# Fitting a nanobody to a HigA2-like helix-turn-helix protein

The site on this target posed a mixed chemical problem: acidic side chains lay beside hydrophobic ones, spread over both helices and loops. A binder had to cover the nonpolar surface while giving any polar groups it buried a substitute for water. The target was a HigA2-like helix-turn-helix domain-containing protein from unclassified Elusimicrobiota, and the binder was a 124-residue nanobody.

Target sequence: MMFSPEEAQTIRNRRVKSPRPPRIQQDLLEARQLKDRLEKTPGLTKTALAAELGISRFELILRLNLLRLAPEIQAEIAAMPPSVSVRCQISKRALRNIAVISDSARQKIEFNRLLGSEG

Starting nanobody: QVQLVESVGGLVQPGDSLRLSCAASGPNFDNYAFAWFRQVPGKEREFVSHIGVAGLSGYADSVEGRFTISRDSAKRTVYLQMNTLAPEDTAAYYCAAVLWNFKGLRRPERYASWGQGTLVTVSS

Backbone model:
Amino acid sequence: MMFSPEEAQTIRNRRVKSPRPPRIQQDLLEARQLKDRLEKTPGLTKTALAAELGISRFELILRLNLLRLAPEIQAEIAAMPPSVSVRCQISKRALRNIAVISDSARQKIEFNRLLGSEG
Amino acid sequence: QVQLVESVGGLVQPGDSLRLSCAASGPNFDNYAFAWFRQVPGKEREFVSHIGVAGLSGYADSVEGRFTISRDSAKRTVYLQMNTLAPEDTAAYYCAAVLWNFKGLRRPERYASWGQGTLVTVSS
Repeated sequence: MMFSPEEAQTIRNRRVKSPRPPRIQQDLLEARQLKDRLEKTPGLTKTALAAELGISRFELILRLNLLRLAPEIQAEIAAMPPSVSVRCQISKRALRNIAVISDSARQKIEFNRLLGSEG
Repeated sequence: QVQLVESVGGLVQPGDSLRLSCAASGPNFDNYAFAWFRQVPGKEREFVSHIGVAGLSGYADSVEGRFTISRDSAKRTVYLQMNTLAPEDTAAYYCAAVLWNFKGLRRPERYASWGQGTLVTVSS
């Protein structure tokens, strides 16, 4: 296969970057696992779990807040396939900001605005 | 890698409905987000709607409430139901596809695969 120097560099870059699940998908999975632990372990407090993880109780609450996302948003994130591209990825911070909105219809509007925005 | 073919459009009157379909061939249908764009001659392509891999949809303000995007994994097809059509909706309509999670889904340059387009005319 014959390529220009620029084309060859693009192909090499693709081969170096294996497809990976989006970071926000991993964050959602973690949140679900942490909630499951809290529910299935009698007596386990958020304070104790945060200490076990080496994070603040506040950070644990932020992670768990992803579960406040509307079910349709969670389903979209969970279905995202692995990707080689890191450009225009959705950030954890942006999702956390949406997750604290109490109205699920407003969450969906903001999530669609995020999908339409420039990265 | 995915190939897209739009259904035949049509000539309709104001207030009519029309349903477009976009048949997707090739691997990995379930890994793509899809969108519809439209173009009036002499103007840039305009975002109409998008649908995510799990079906979450978004719309341009000009069509929200009138148009509905959907996808059917078993048929490997994306649809655009267009209700309450007006002369302003006259355009060539294009189906487009991209692998998940890109922001900028309203921008045509984000999409890797495109159909050939289909003309919808709403007479005045």

All structures and binding effects described here were computed, not measured. Numbering runs sequentially along each chain, without an antibody scheme.

Initially, the binder's CDR2 loop lay against target Glu76, Phe111 and Asn112, CDR1 touched target Pro81, and CDR3 reached target Met80, Cys88 and Leu115. Each mutant was made from the template, meaning the best design so far, and compared with it.

## L56K+W100L+F102I

Binder Leu56 rested on target Glu76 and Phe111, Trp100 on target Met80 and Pro81, and Phe102 on target Ser85. Carrying these mutations, the nanobody was predicted to be a far weaker binder. No reliable pose emerged. Charge beside an aromatic ring and smaller CDR3 side chains may both have hurt.

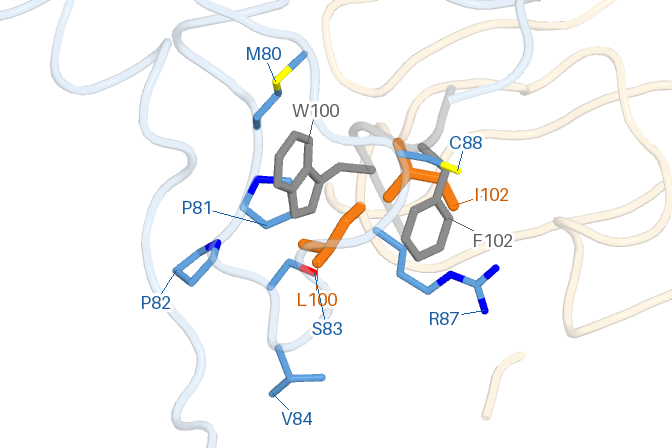
W100L and F102I overlaid on the template's pose near target Met80, Pro81 and Cys88, with old side chains gray, new ones orange and target residues blue. Here and below, any dashes link polar atoms that lie close in one sampled model; some don't hold up in repeat predictions, and the text doesn't count them.

## V53A+L56Y+R110K

Binder Val53 touched target Ala79, Leu56 touched target Phe111, and Arg110 grazed target Cys88 and Gly119. This mutant was modelled as binding far less tightly and could not be placed with confidence. Lost valine packing or crowding by tyrosine might have been responsible.

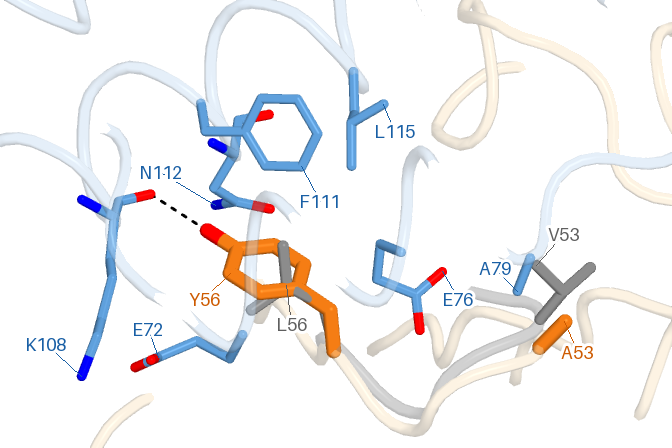
L56Y and V53A with target Glu76, Ala79 and Phe111.

## A54Y+G55H+W100V

Binder Ala54 and Gly55 made backbone hydrogen bonds to target Glu76, while Trp100 covered target Met80 and Pro81. The mutations were expected to leave the nanobody much less able to bind. Its pose was uncertain, perhaps because two rings could not fit where the backbone approached so closely.

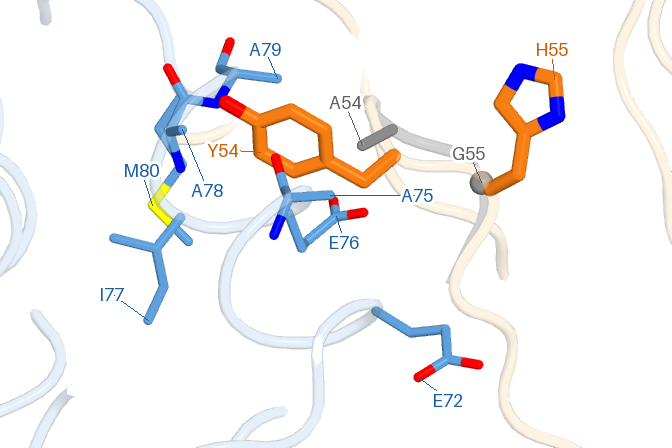
A54Y and G55H overlaid on the template's pose near target Ala75, Glu76 and Ala79.

## G52R+F102H+K103F

Binder Gly52 grazed target Glu76, Phe102 touched target Ser85, and Lys103 met target Cys88, Ile90 and Leu114. With these mutations, predicted binding was about the same, so the template stayed.

The pose shifted. Arg52 hydrogen-bonded to target Asn112, His102 met target Met80 and Pro81, and Phe103 reached target Leu115. Binder Val53 lost its hold on target Glu76 and Ala79, so gains and losses plausibly cancelled.

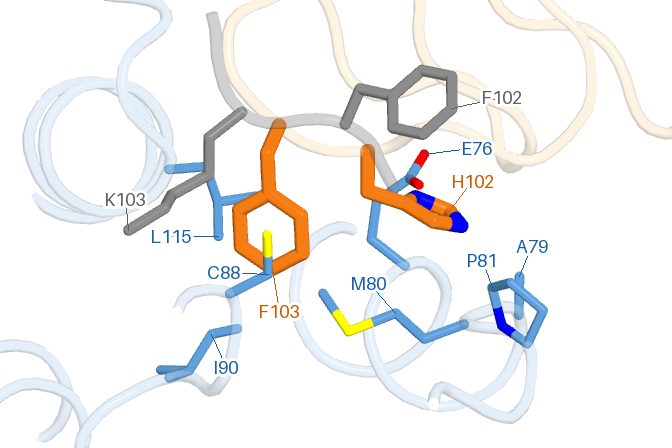
K103F and F102H near target Met80, Cys88 and Ile90, with the template overlaid on the new pose.

## N31H+G58S+L105A

Binder Asn31 touched target Pro81, Gly58 skimmed target Asn112, and Leu105 paired backbones with target Leu115. The mutant was computed to bind about as tightly as the template and was not retained. His31 and Ala105 preserved the old contacts, and Ser58 settled against target Asn112. The backbone pairing apparently did not need leucine's bulk.

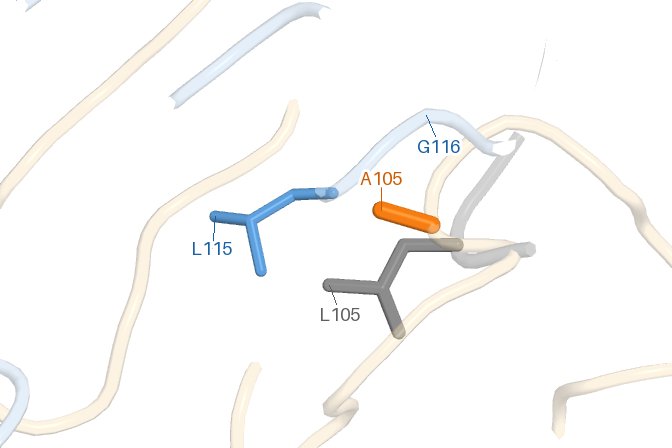
L105A with target Leu115 and Gly116.

## L56P+S57R+L105F

The backbones of binder Leu56, Ser57 and Leu105 bonded to target Glu76, Asn112 and Leu115, respectively. These mutations were predicted to leave the nanobody far less able to bind. No dependable pose was found. Proline lacks an amide hydrogen to donate to glutamate, making it a reasonable suspect.

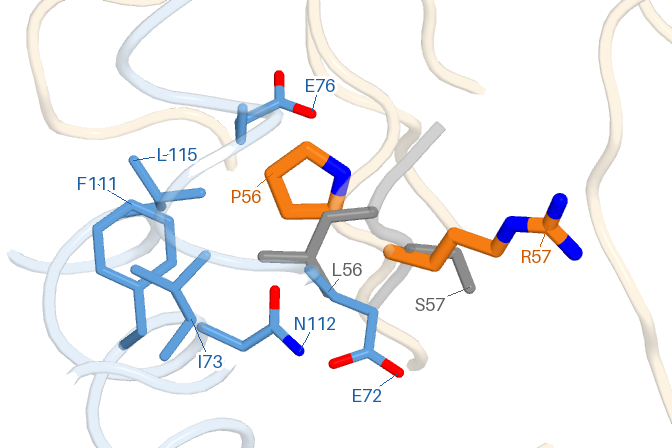
L56P and S57R overlaid on the template's pose near target Glu76, Phe111 and Asn112.

## N31L+G104L

Binder Asn31 lay on target Pro81, and Gly104 made backbone hydrogen bonds with target Leu115 and Ser117. Carrying both leucines, the nanobody was a much weaker binder in the model. Leu31 had no stable contact, and Leu104 lost the bond to target Ser117. Glycine may have permitted a backbone shape that leucine disfavored.

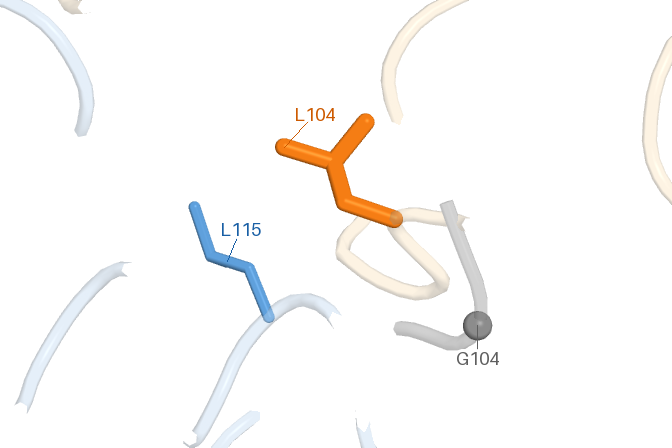
G104L beside target Leu115, with the template overlaid on the new pose.

## G58A+F102W+K103R

Binder Gly58 skimmed target Asn112, Phe102 touched target Ser85, and Lys103 paired backbones with target Cys88. This mutant was predicted to bind more tightly and became the template.

Trp102 lay against target Pro22, Met80, Cys88, Gln89 and Ile90, and Ala58 against target Asn112. Arg103 gave up the backbone pairing but touched target Ile90, Leu114 and Gly119. The broad indole probably filled a largely nonpolar hollow, although no mutation was tested alone.

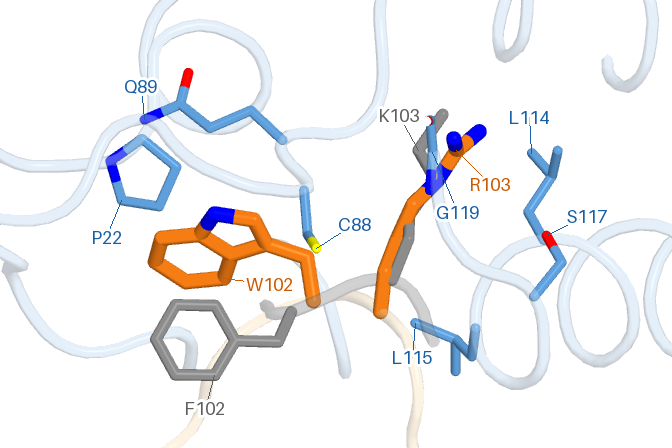
K103R and F102W with target Pro22, Cys88, Gln89 and Leu114.

## V53I+S57R+L105Y

Binder Val53, Ser57 and Leu105 bonded through their backbones to target Glu76, Asn112 and Leu115, respectively. The mutations were expected to leave the nanobody about as able to bind, and were not kept. Ile53 and Arg57 retained their bonds, while Tyr105 traded its bond for one to the backbone of target Asn112, seemingly an even exchange.

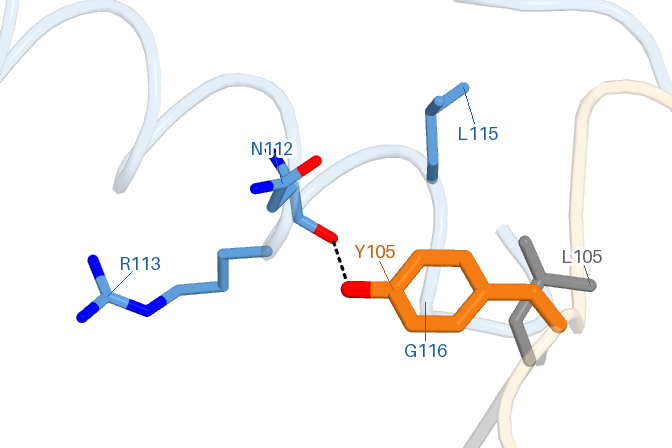
L105Y with target Asn112, Leu115 and Gly116.

## L56F+R106S

Binder Leu56 sat among target Glu76, Lys108 and Phe111, and Arg106 touched target Gly116. With this pair, predicted binding was far weaker. Phe56 reached additional residues, but binder Ser57 lost its bond to target Asn112, and Ser106 scarcely reached target Gly116. The ring may have displaced the neighboring backbone.

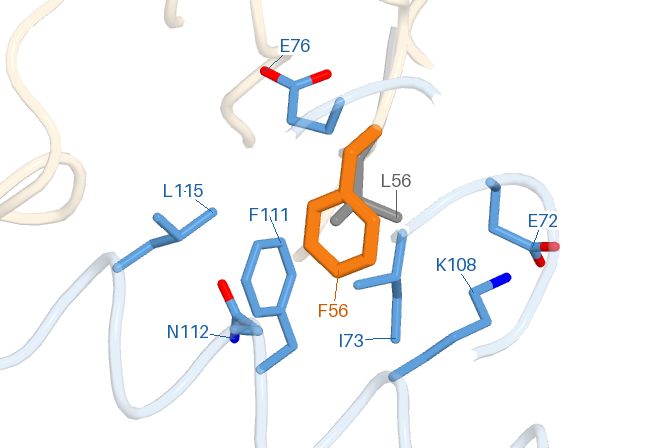
L56F with target Ile73, Glu76, Phe111 and Asn112.

## G104N+R110Y

Binder Gly104 bonded to target Leu115 and Ser117, and Arg110 now formed a salt bridge with target Glu118. The mutant was computed to bind much less tightly. Asn104 lost the bond to target Ser117, as leucine had, and Tyr110 replaced the salt bridge with a hydrogen bond. Either loss could have mattered.

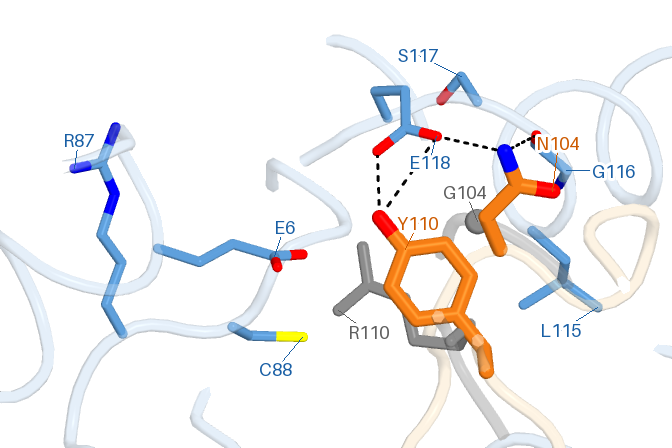
G104N and R110Y with target Leu115, Ser117 and Glu118.

## N31D+W100R+R107V

Binder Asn31 touched target Pro81, Trp100 covered target Met80 and Pro81, and Arg107 formed a salt bridge with target Glu118. These mutations were predicted to leave the nanobody better able to bind, and all were carried forward.

Asp31 and Arg100 stayed on target Pro81, and Arg100 added a backbone bond to target Ser83. Val107 touched target Glu118 without the bridge. Binder Val53 and Leu56 gained contacts with target Pro81 and Glu72, respectively, suggesting a better overall fit.

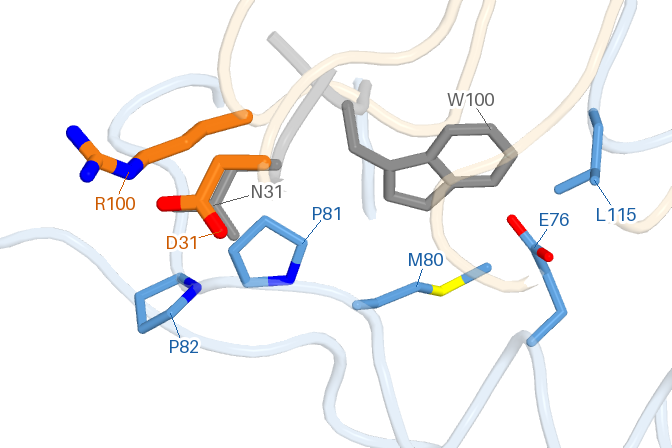
W100R and N31D with target Met80, Pro81 and Pro82.

## D31A+L56N+L105G

Binder Asp31 touched target Pro81, Leu56 met target Glu72, Glu76 and Phe111, and Leu105 paired with target Leu115 and Gly116. So changed, the nanobody was expected to be a far weaker binder. No trustworthy pose emerged. Removing both leucines may have cost nonpolar packing and loosened CDR3.

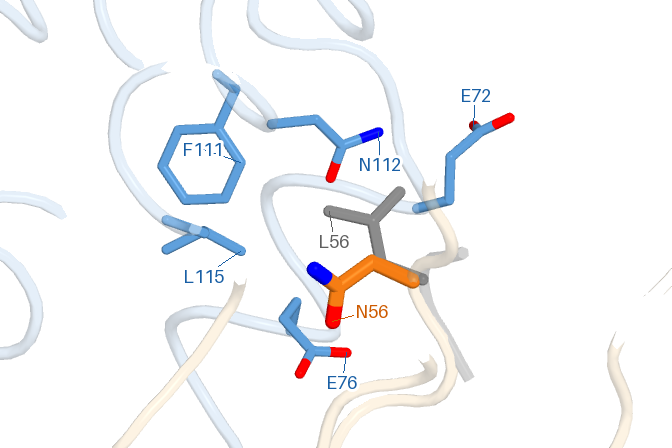
L56N overlaid on the template's pose near target Glu72, Glu76 and Phe111.

## D31I+V107Y

Binder Asp31 rested on target Pro81, and Val107 on target Glu118. This mutant bound far less tightly in the prediction. Ile31 only brushed target Pro81, while Tyr107 added contact with target Ser117. Binder Glu109 came close to target Glu118, so charge repulsion may have contributed.

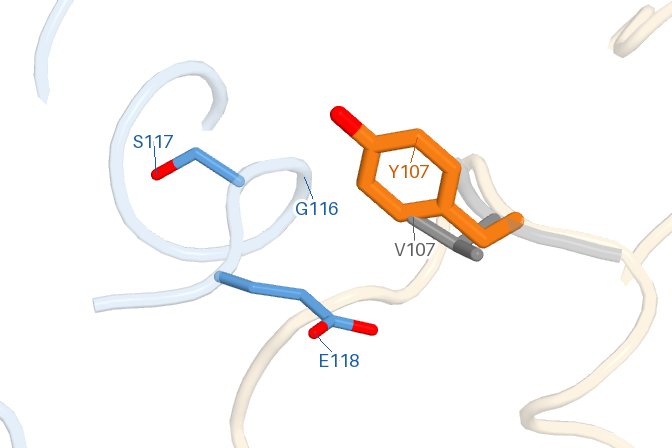
V107Y with target Gly116, Ser117 and Glu118.

## L56F+R100N+N101L

Binder Leu56 touched target Phe111, Arg100 target Pro81, and Asn101 target Cys88. The mutations were computed to leave the nanobody much less able to bind. Asn100 and Leu101 kept their predecessors' contacts and Phe56 touched more residues, yet binder Ser57 again lost its bond to target Asn112. The repetition pointed toward phenylalanine without isolating it.

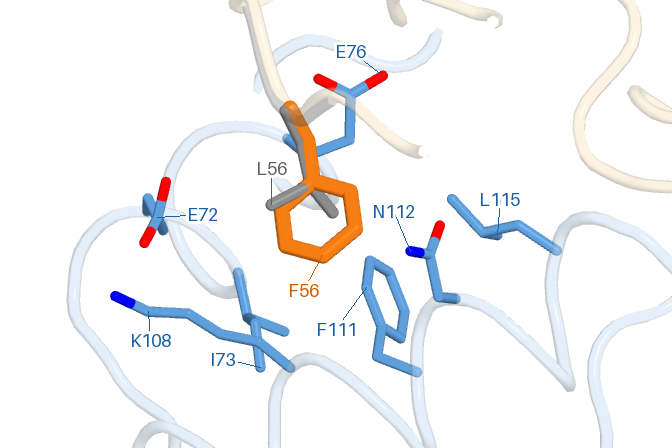
L56F with target Glu72, Ile73, Phe111 and Asn112.

## N101D+G104E

Binder Asn101 touched target Cys88, and Gly104 bonded to target Leu115 and Ser117. Carrying both acids, the nanobody was predicted to be a far weaker binder.

Asp101 gained a salt bridge with target Arg87, but Glu104 lost the bond to target Ser117 and approached the like-charged target Glu118. Binder Leu105 also let go of target Leu115. Disrupted backbone pairing and repulsion probably outweighed the bridge.

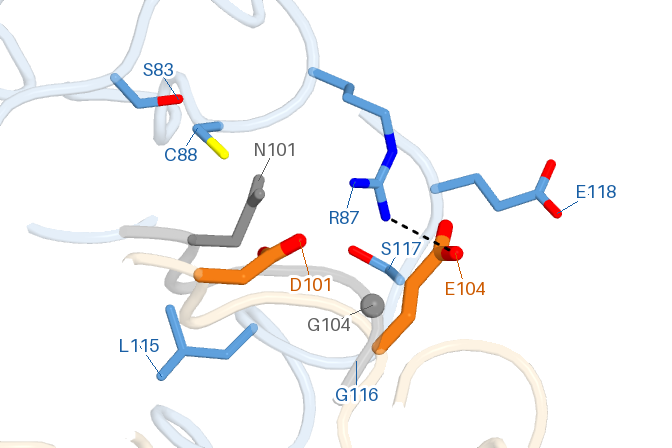
G104E and N101D with target Arg87, Leu115 and Glu118.

## A54F+W102F

Binder Ala54 nestled against target Ala75 and Glu76, while Trp102 packed widely and hydrogen-bonded to the backbone of target Cys88. The mutant was modelled as binding much less tightly, with no settled pose. Phenylalanine may have been too large at position 54, and at 102 it lacked the indole's breadth and hydrogen-bond donor.

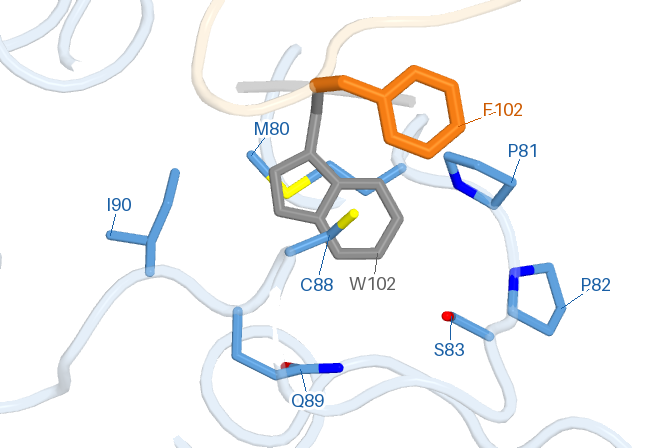
W102F with target Met80, Cys88 and Ile90.

## N28D+A33N

Neither binder Asn28 nor Ala33, both in CDR1, had lasting contact with the target. The mutations were predicted to leave the nanobody better able to bind, and both were kept. Asp28 still made no steady contact, Asn33 grazed target Glu76, and binder Leu56 regained target Lys108. These small changes did not clearly explain the gain.

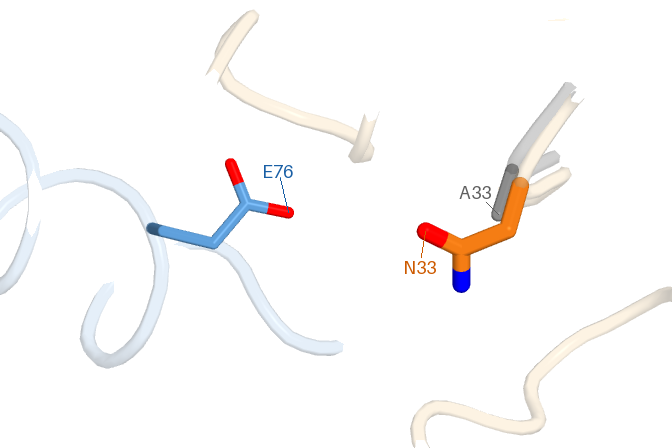
A33N with target Glu76.

## N28D+N31D+A33N+G58A+W100R+F102W+K103R+R107V

The best design combined these eight mutations. It had a confidently modelled interface and was predicted to bind far better than the starting nanobody.

Final sequence: QVQLVESVGGLVQPGDSLRLSCAASGPDFDDYNFAWFRQVPGKEREFVSHIGVAGLSAYADSVEGRFTISRDSAKRTVYLQMNTLAPEDTAAYYCAAVLRNWRGLRVPERYASWGQGTLVTVSS

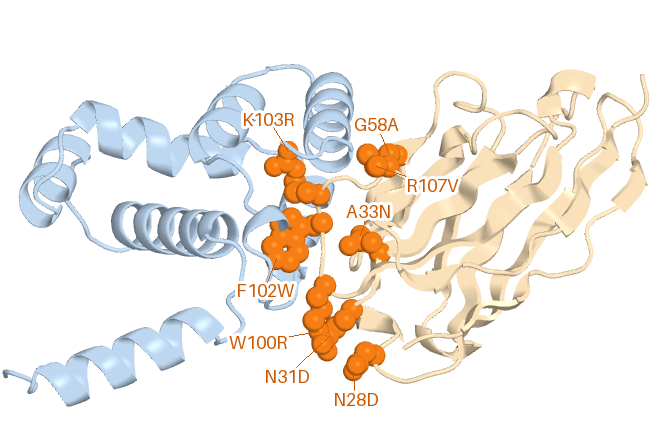
The final complex, with the target pale blue, the binder pale orange and side chains that differ from the start as orange spheres.

## What this target wanted from a binder

Because mutations came in groups, preferences at single positions remained inferences. The predictions favored two stretches of binder backbone hydrogen bonds: positions 53–57 against target Glu76 and Asn112, and positions 104–106 along target Leu115 to Ser117. These went with small binder residues at 54 and 55, leucine at 56 and glycine at 104.

For side-chain packing, the predictions favored binder Trp102 against target Pro22, Met80 and Ile90, with Arg103 reaching target Leu114 and Ser117. Binder Asp31 and Arg100 beside target Pro81, along with Ala58 and Val107, belonged to favored combinations. Binder positions 53, 57 and 105 tolerated some variety.

The predictions argued against rings at binder positions 54 and 55, aliphatic residues at 31, any tested replacement of Leu56 or Gly104, and acidic groups near target Glu118.